Nanobody edits against a LytTR family transcriptional regulator

The target is a LytTR family transcriptional regulator from Chitinophagaceae, possibly a single domain of it: MIEYVENLKKHTRILVQKGIETLALKLEDVVLFYTQNRVVFVLDKEDHRYIYNKSLSELEEELDPHEFFRVNRQYILHIDAIKSFKPYERGKLQIRLNVENNSHTIVVSQHTAPVFKKWICTA

The starting nanobody, numbered sequentially along its chain, is: QVQLQESGGGLVQAGGSLRLSCAVSGITSGIDIMYWYRQAPGKQRELVAIITRGGFIVYADSAKGRFTISRDNTKNTVYLQMDNLKPEDTAVYYCNALRDGDSYWGQGTQVTVSS

Computed backbone of the complex, before any changes:
Amino acid sequence: MIEYVENLKKHTRILVQKGIETLALKLEDVVLFYTQNRVVFVLDKEDHRYIYNKSLSELEEELDPHEFFRVNRQYILHIDAIKSFKPYERGKLQIRLNVENNSHTIVVSQHTAPVFKKWICTA
Amino acid sequence: QVQLQESGGGLVQAGGSLRLSCAVSGITSGIDIMYWYRQAPGKQRELVAIITRGGFIVYADSAKGRFTISRDNTKNTVYLQMDNLKPEDTAVYYCNALRDGDSYWGQGTQVTVSS
């Protein structure tokens, strides 16, 4: 399919912080972004955690929507980070991540679940 | 208070084009997901298109190839460009916004396509 989108998402790396250092982290190595205590964290495939200096809403607008999806207010996931999902309460979904330490509880709301399912199948 | 206002509807001949707009006001944080629906007389409301904040797009089969959804997050506005319009596209078009788990609807704008 020929893509006619004029807004090309060309970022291959993002600047993140670990302690006093700034690193250029490859987006292909990102598992997820999340907020905790008003701070945005980035988790990579090696279970390293970094701080990012923009909001999830700003990130969402900069990231490739075919590779990343904002599943709720707290989480943006890379598509490859999703191992499975199951029904959770009325119309919601609970996501299982493709990581060793699954300390994150990720729920997709009833209203977002249909769009999430379409994204999984077409992204 | 969150309010959605559709505009851009009207009367157009078959084969023509219209651009619908949906302006969202009463918010500071923006909208997570924007939808266009339509409802023809005597029919159920049907989905036309979806766009997320990040730009992921879904079209209903009836809209593919003819309609284009887009959004301007700086203006909190979503658009529906409708090309090659047909009489069966005649309906009231509604925008719908999802923000923080809550759903908001506009009042609708009439599109009438004459043959």

All structures and binding outcomes here are computational predictions, and none has been measured.

In round 1, what happens when the starting nanobody receives Arg53→Lys + Gly101→Leu? Predicted affinity decreases sharply. The binder's Arg53, in CDR2, lies against the target's Ser57, Glu60 and Glu61 and forms a salt bridge with Glu60, despite the like charge of target Arg70 nearby. Gly101, in CDR3, only grazes target His111. Lysine keeps the charge with fewer hydrogen-bonding groups, while leucine adds bulk. The variant has no reliable modelled pose, so neither edit can be singled out. The starting design remains the parent sequence, the best so far and the base for further edits.

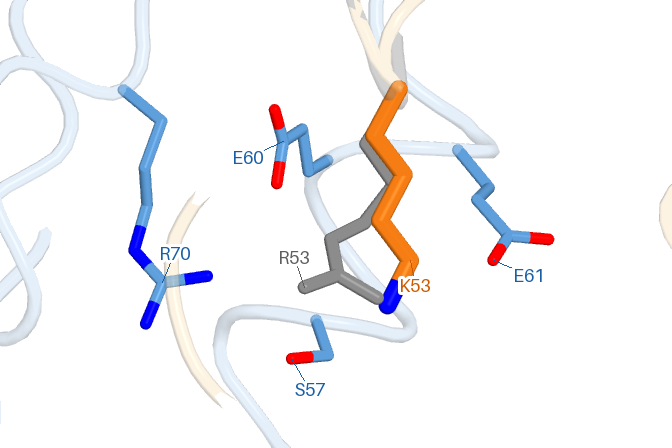
Arg53→Lys beside target Ser57, Glu60, Glu61 and Arg70, with the old side chain gray, the new one orange and target residues blue. Dashes in these pictures mark polar contacts in a single prediction; the text follows the consensus of the predictions, so the two can differ.

How does Ile33→Val + Gly101→Thr fare in round 2? The pair is expected to hurt badly and is dropped. The binder's Ile33, in CDR1, makes a nonpolar contact with Val115 on a target helix. Valine is a carbon shorter and may reach less well, while threonine restricts a backbone that glycine leaves flexible. With no dependable pose for the variant, both explanations are conjecture.

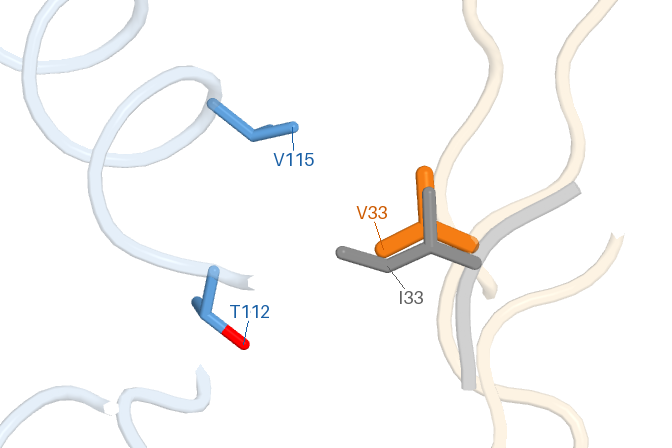
Ile33→Val near target Thr112 and Val115.

What does round 3 make of Phe56→Thr + Gly101→Asp? It is computed to be highly unfavorable, and the parent sequence stands. The binder's Phe56, in CDR2, rests against target Lys118 and Trp119, whose long carbon chain and indole ring suit an aromatic neighbor. A small, polar threonine would cover much less of that surface. No convincing pose emerges, however, and another replacement of Gly101 clouds the attribution.

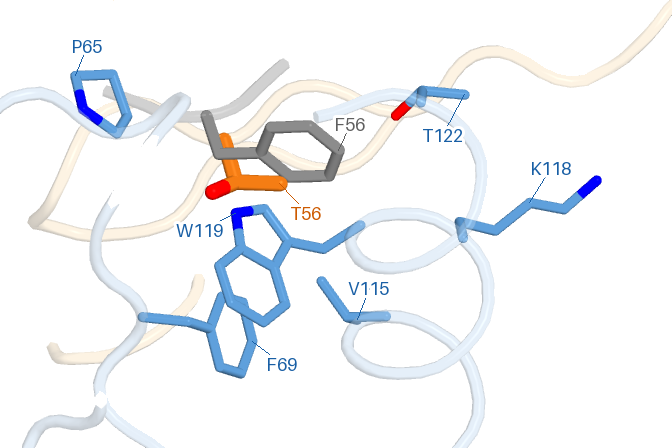
Phe56→Thr near target Val115, Lys118 and Trp119.

Round 4 brings Gly54→Asp + Asp102→Glu, with what result? Predicted affinity falls steeply, and neither edit is kept. The binder's Gly54, in CDR2, hydrogen-bonds through its backbone to target Lys9, whereas Asp102, in CDR3, has no stable contact. The variant cannot be placed with confidence. Gly54 is the likelier source of trouble, since aspartate would add bulk and negative charge near target Glu60.

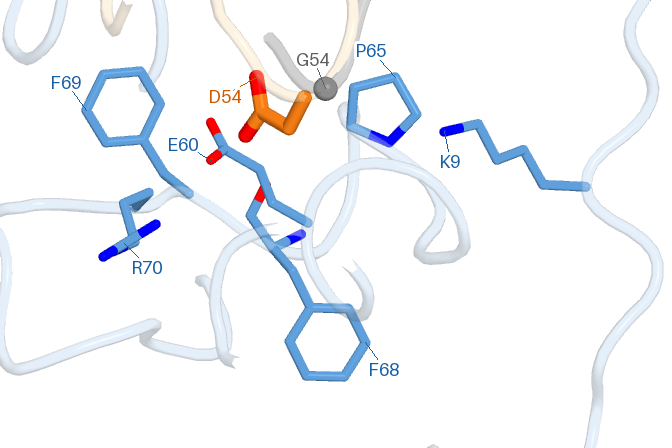
Gly54→Asp, overlaid on the parent's pose, near target Lys9, Glu60 and Arg70.

And Gly54→Asp + Asp100→Gly in round 5? This too is expected to hurt greatly and is set aside. The binder's Asp100, in CDR3, forms a salt bridge with Arg73 on a target loop, which glycine cannot do. Again there is no trustworthy pose. Because Gly54→Asp also accompanies the previous decline, this round cannot show what the salt bridge is worth.

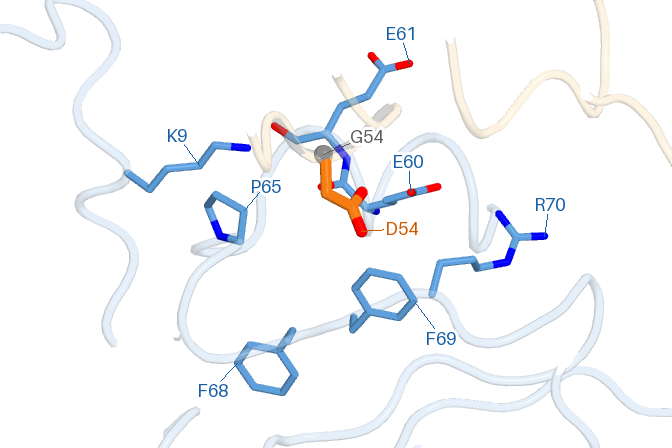
Gly54→Asp, overlaid on the parent's pose, near target Lys9, Glu60, Glu61 and Arg70.

What follows from Gly54→Arg + Val58→Ile in round 6? The computed effect is strongly unfavorable, so the parent sequence is unchanged. The binder's Val58, in CDR2, sits against target Lys118, and isoleucine would enlarge it only modestly. The variant's placement is unresolved, but position 54 now fares poorly with either charge, which suggests a problem of space or backbone shape.

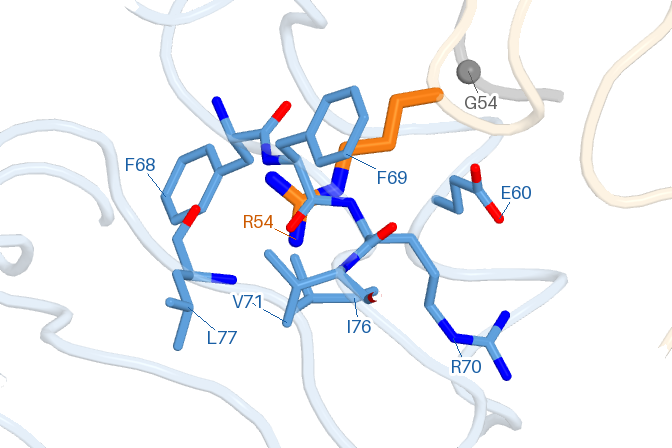
Gly54→Arg, overlaid on the parent's pose, near target Glu60, Phe69 and Arg70.

In round 7, how does the binder respond to Ile33→Val + Gly54→Leu? Predicted affinity drops a long way, and the pair is discarded. No reliable pose shows what becomes of the contacts with target Val115 and Lys9. A poor result with uncharged leucine fits the idea that position 54 has little room, although the shortened side chain at 33 may contribute.

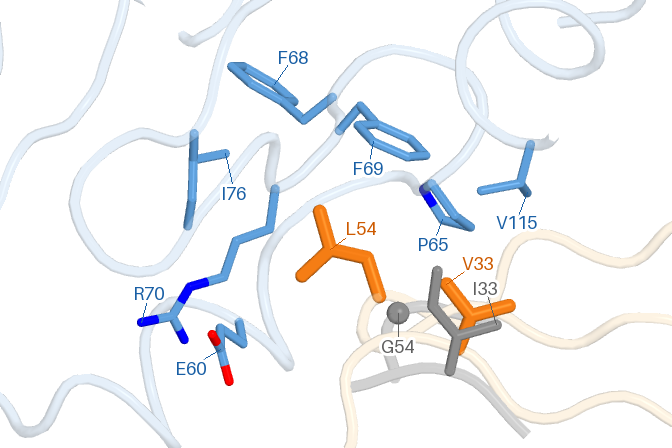
Gly54→Leu and Ile33→Val near target Glu60, Phe69, Arg70 and Val115.

Where does Arg53→Lys + Leu98→Phe lead in round 8? Predicted affinity decreases, and the parent sequence is retained. The binder's Lys53 still lies against target Glu60 and Glu61, but the salt bridge and the Ser57 contact are gone. In CDR3, Phe98 touches target His111 as leucine does. New contacts from binder Ile31 to target Arg70 and from binder Ile33 to target Thr112 do not offset the cost. Arginine's broad guanidinium group plausibly suits the acidic patch better, though the larger ring at 98 could also be responsible.

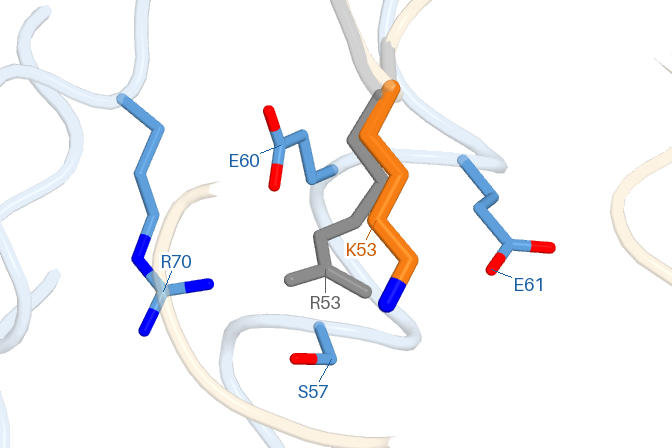
Arg53→Lys beside target Ser57, Glu60, Glu61 and Arg70.

What comes of Arg53→Lys + Gly54→Asp in round 9? The combination is expected to hurt severely and goes no further. It alters both the binder's salt-bridge partner for target Glu60 and the adjoining glycine, and yields no credible pose. Since Lys53 allows a pose in round 8, suspicion falls more heavily on Asp54.

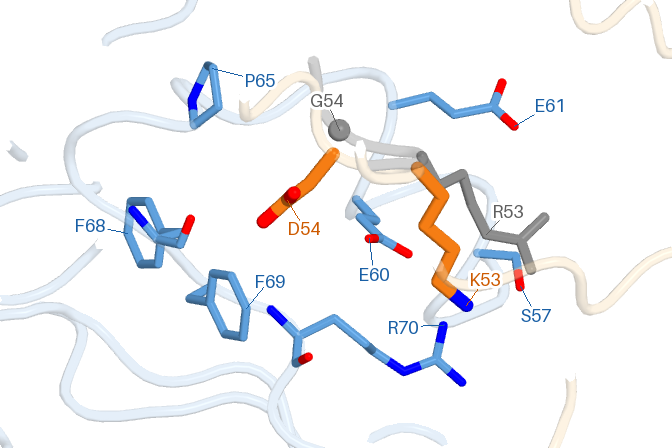
Arg53→Lys and Gly54→Asp, overlaid on the parent's pose, near target Glu60, Glu61 and Arg70.

Round 10 tries Gly54→Ser + Gly55→Phe, so how does it compare? It is computed to be unfavorable and is not adopted. The binder shifts on the target, and Ser54 lies against target Glu60 without glycine's backbone hydrogen bond to Lys9. Its CDR2 neighbor Gly55 only skims target Pro65, and even phenylalanine merely brushes Pro65 and Asn7. The milder decline with small serine is consistent with crowding at 54, but either edit could cause the shift.

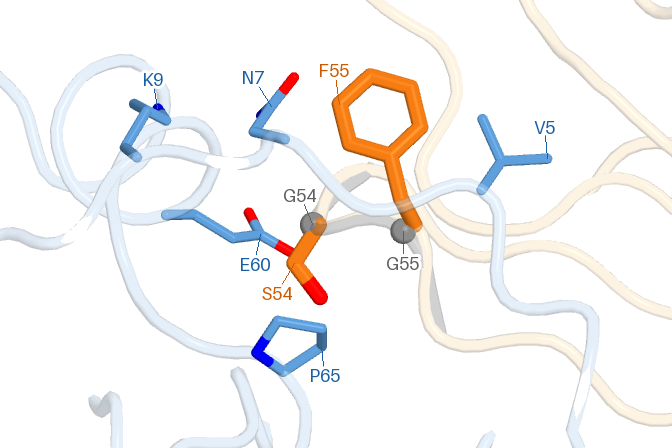
Gly54→Ser and Gly55→Phe near target Asn7, Lys9, Glu60 and Pro65.

What is the effect of Tyr35→Thr + Gly55→Leu in round 11? Predicted affinity increases, and this variant becomes the parent sequence. The binder's Tyr35, in CDR1, touches target Val115, whereas Thr35 has no lasting contact. Leu55 remains at the fringe of target Pro65. Elsewhere, binder Ser103 gains a contact with target His111, and binder Phe56 loses its contact with Lys118. These changes do not readily explain the gain, and neither edit can claim it alone. They do show that the model can do without a ring at 35 and accept a side chain at 55.

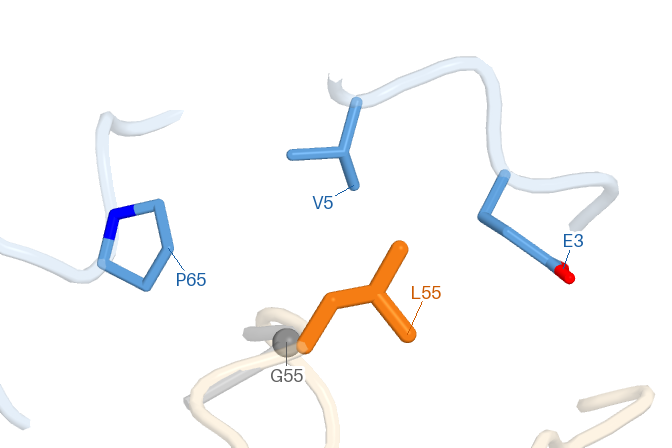
Gly55→Leu near target Glu3, Val5 and Pro65.

On this parent sequence, what does Arg53→Pro + Gly101→Asp do in round 12? It is expected to hurt heavily, and both edits are left behind. Proline cannot supply the binder's salt bridge to target Glu60, and it constrains the CDR2 backbone. Aspartate puts a charge where Gly101 lightly touches target Ser109 and His111. Without a dependable pose, the two costs cannot be separated.

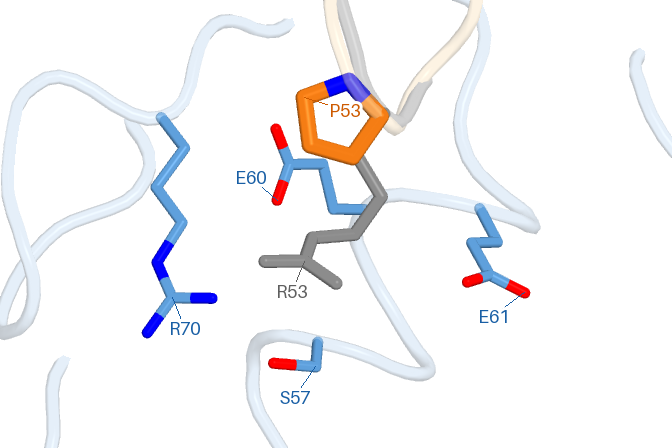
Arg53→Pro beside target Ser57, Glu60, Glu61 and Arg70.

How does round 13 turn out with Leu55→Asn + Leu98→Val? The pair is computed to be favorable, and both edits join Thr35 in the new parent sequence. The binder's Asn55 still only grazes target Pro65, and Val98 keeps the contact with His111. The gains appear elsewhere, as binder Ile33 reaches target Thr112 and binder Phe56 adds Val115 and recovers Lys118. A shorter side chain at 98 may let the binder settle more snugly on that helix, though polar asparagine could also suit the edge of the interface.

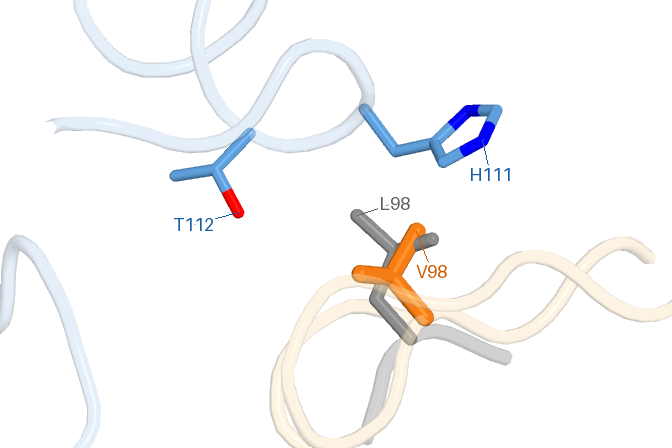
Leu98→Val beside target His111 and Thr112.

What about Phe56→Asp + Val58→Ile in round 14? Predicted affinity decreases greatly, leaving the parent sequence in place. The binder's Phe56 now spans target Val115, Lys118 and Trp119, with Val58 also against Lys118. Aspartate could in principle pair with the lysine, but it is a poor match for the nonpolar surface around it. No firm pose is found. Losing the ring is the likelier cause, as in round 3, although Ile58 is never tested alone.

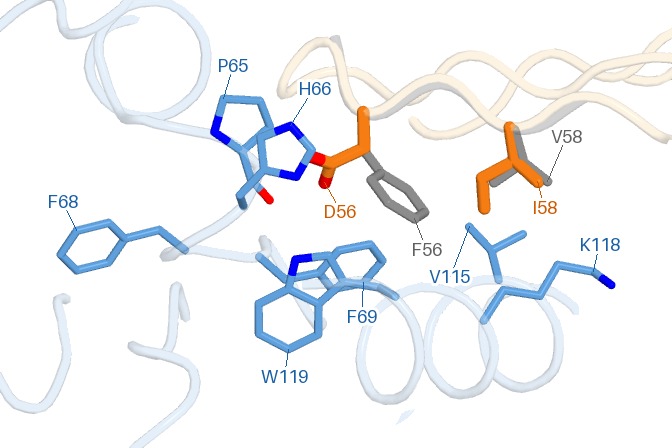
Phe56→Asp and Val58→Ile, overlaid on the parent's pose, near target Val115, Lys118 and Trp119.

In round 15, what results from Ile57→Thr + Val98→Leu? The outcome is computed to be very unfavorable, and the pair is not carried forward. The binder's position 57, in CDR2, has no steady target contact with either residue, and Leu98 still meets target His111. Yet the contacts gained in round 13 all disappear: binder Ile33 with Thr112, and binder Phe56 with Val115 and Lys118. As Asn55 is still present, this supports a role for Val98 in seating the binder, though Thr57 might disturb CDR2 indirectly.

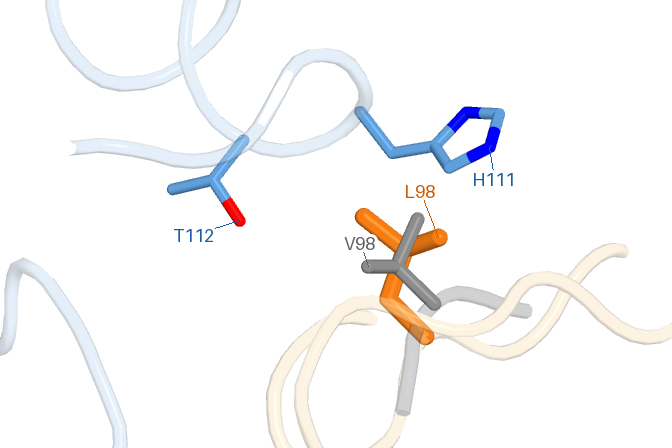
Val98→Leu beside target His111 and Thr112.

What does Ile33→Met + Gly101→Ser bring in round 16? Predicted affinity declines sharply, and the parent sequence holds. The binder's Met33 keeps target Val115 but trades Thr112 for His111, while Ser101 makes a backbone hydrogen bond to His111. Farther away, binder Ile50 in CDR2 loses target Lys118, Arg53 loses target Ser57, and the binder's framework residue Asn73 loses its hydrogen bond to target Glu61. The new contacts at His111 seem to come at the expense of the wider fit.

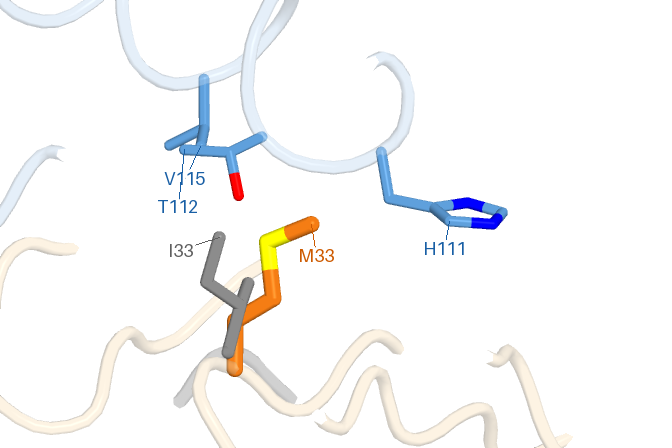
Ile33→Met near target His111, Thr112 and Val115.

How does Ile33→Tyr + Val98→Leu perform in round 17? It is expected to hurt a great deal, and neither edit is retained. Both enlarge binder side chains facing the same stretch of target, Ile33 at Thr112 and Val115 and Val98 at His111. Crowding is plausible, but there is no reliable pose to confirm it, and the return to Leu98 already accompanies a large decline in round 15.

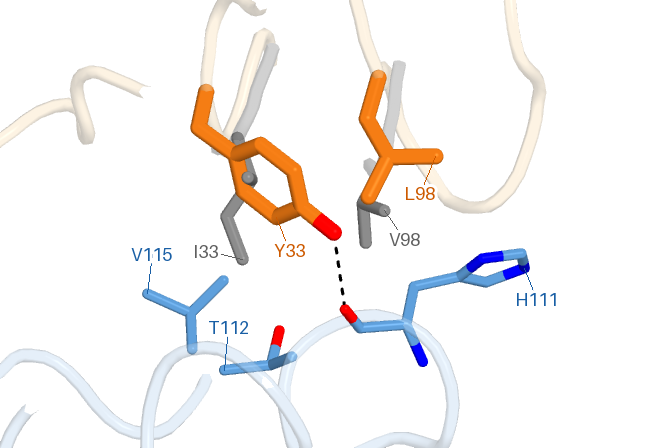
Ile33→Tyr and Val98→Leu near target His111, Thr112 and Val115.

The best design overall comes from round 13 and differs from the start by Tyr35→Thr + Gly55→Asn + Leu98→Val. Its predicted affinity is much higher than the starting nanobody's, and its interface is modelled with confidence. Its sequence is: QVQLQESGGGLVQAGGSLRLSCAVSGITSGIDIMTWYRQAPGKQRELVAIITRGNFIVYADSAKGRFTISRDNTKNTVYLQMDNLKPEDTAVYYCNAVRDGDSYWGQGTQVTVSS

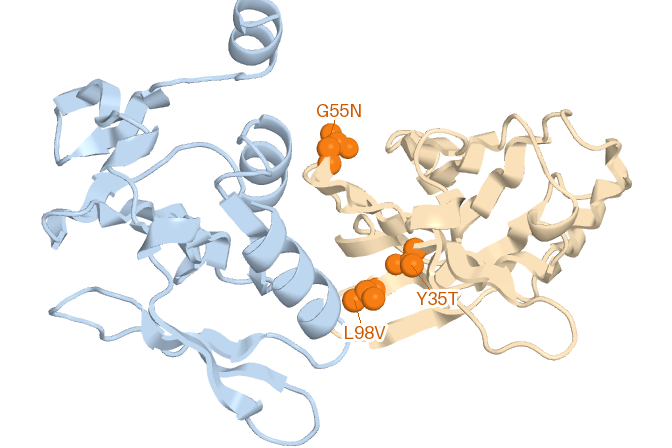
The final complex, with the target pale blue, the binder pale orange and side chains that differ from the start shown as orange spheres.

What does this target want from a binder? Since every round pairs two edits, preferences at single positions are inferences. Along the target helix bearing Thr112, Val115, Lys118 and Trp119, the predictions favor nonpolar side chains of well-matched size: binder Ile33 against Thr112 and Val115, Ile50 against Val115 and Lys118, aromatic Phe56 across Val115, Lys118 and Trp119, and Val58 against Lys118. Beside target His111 they favor a compact Val98, with Ser103 also in contact.

At the polar sites, the favored design pairs binder Arg53 with target Glu60 and binder Asp100 with target Arg73 in salt bridges, while binder Asn73 hydrogen-bonds to Glu61. It keeps glycine at 54, whose backbone now hydrogen-bonds to Glu60, and at 101. Binder positions 35 and 55 contribute little direct contact and accommodate threonine and asparagine. The predictions argue against adding a side chain at 54 or 101, replacing Arg53, exchanging the ring at 56 for a small polar group, resizing Ile33 or enlarging Val98.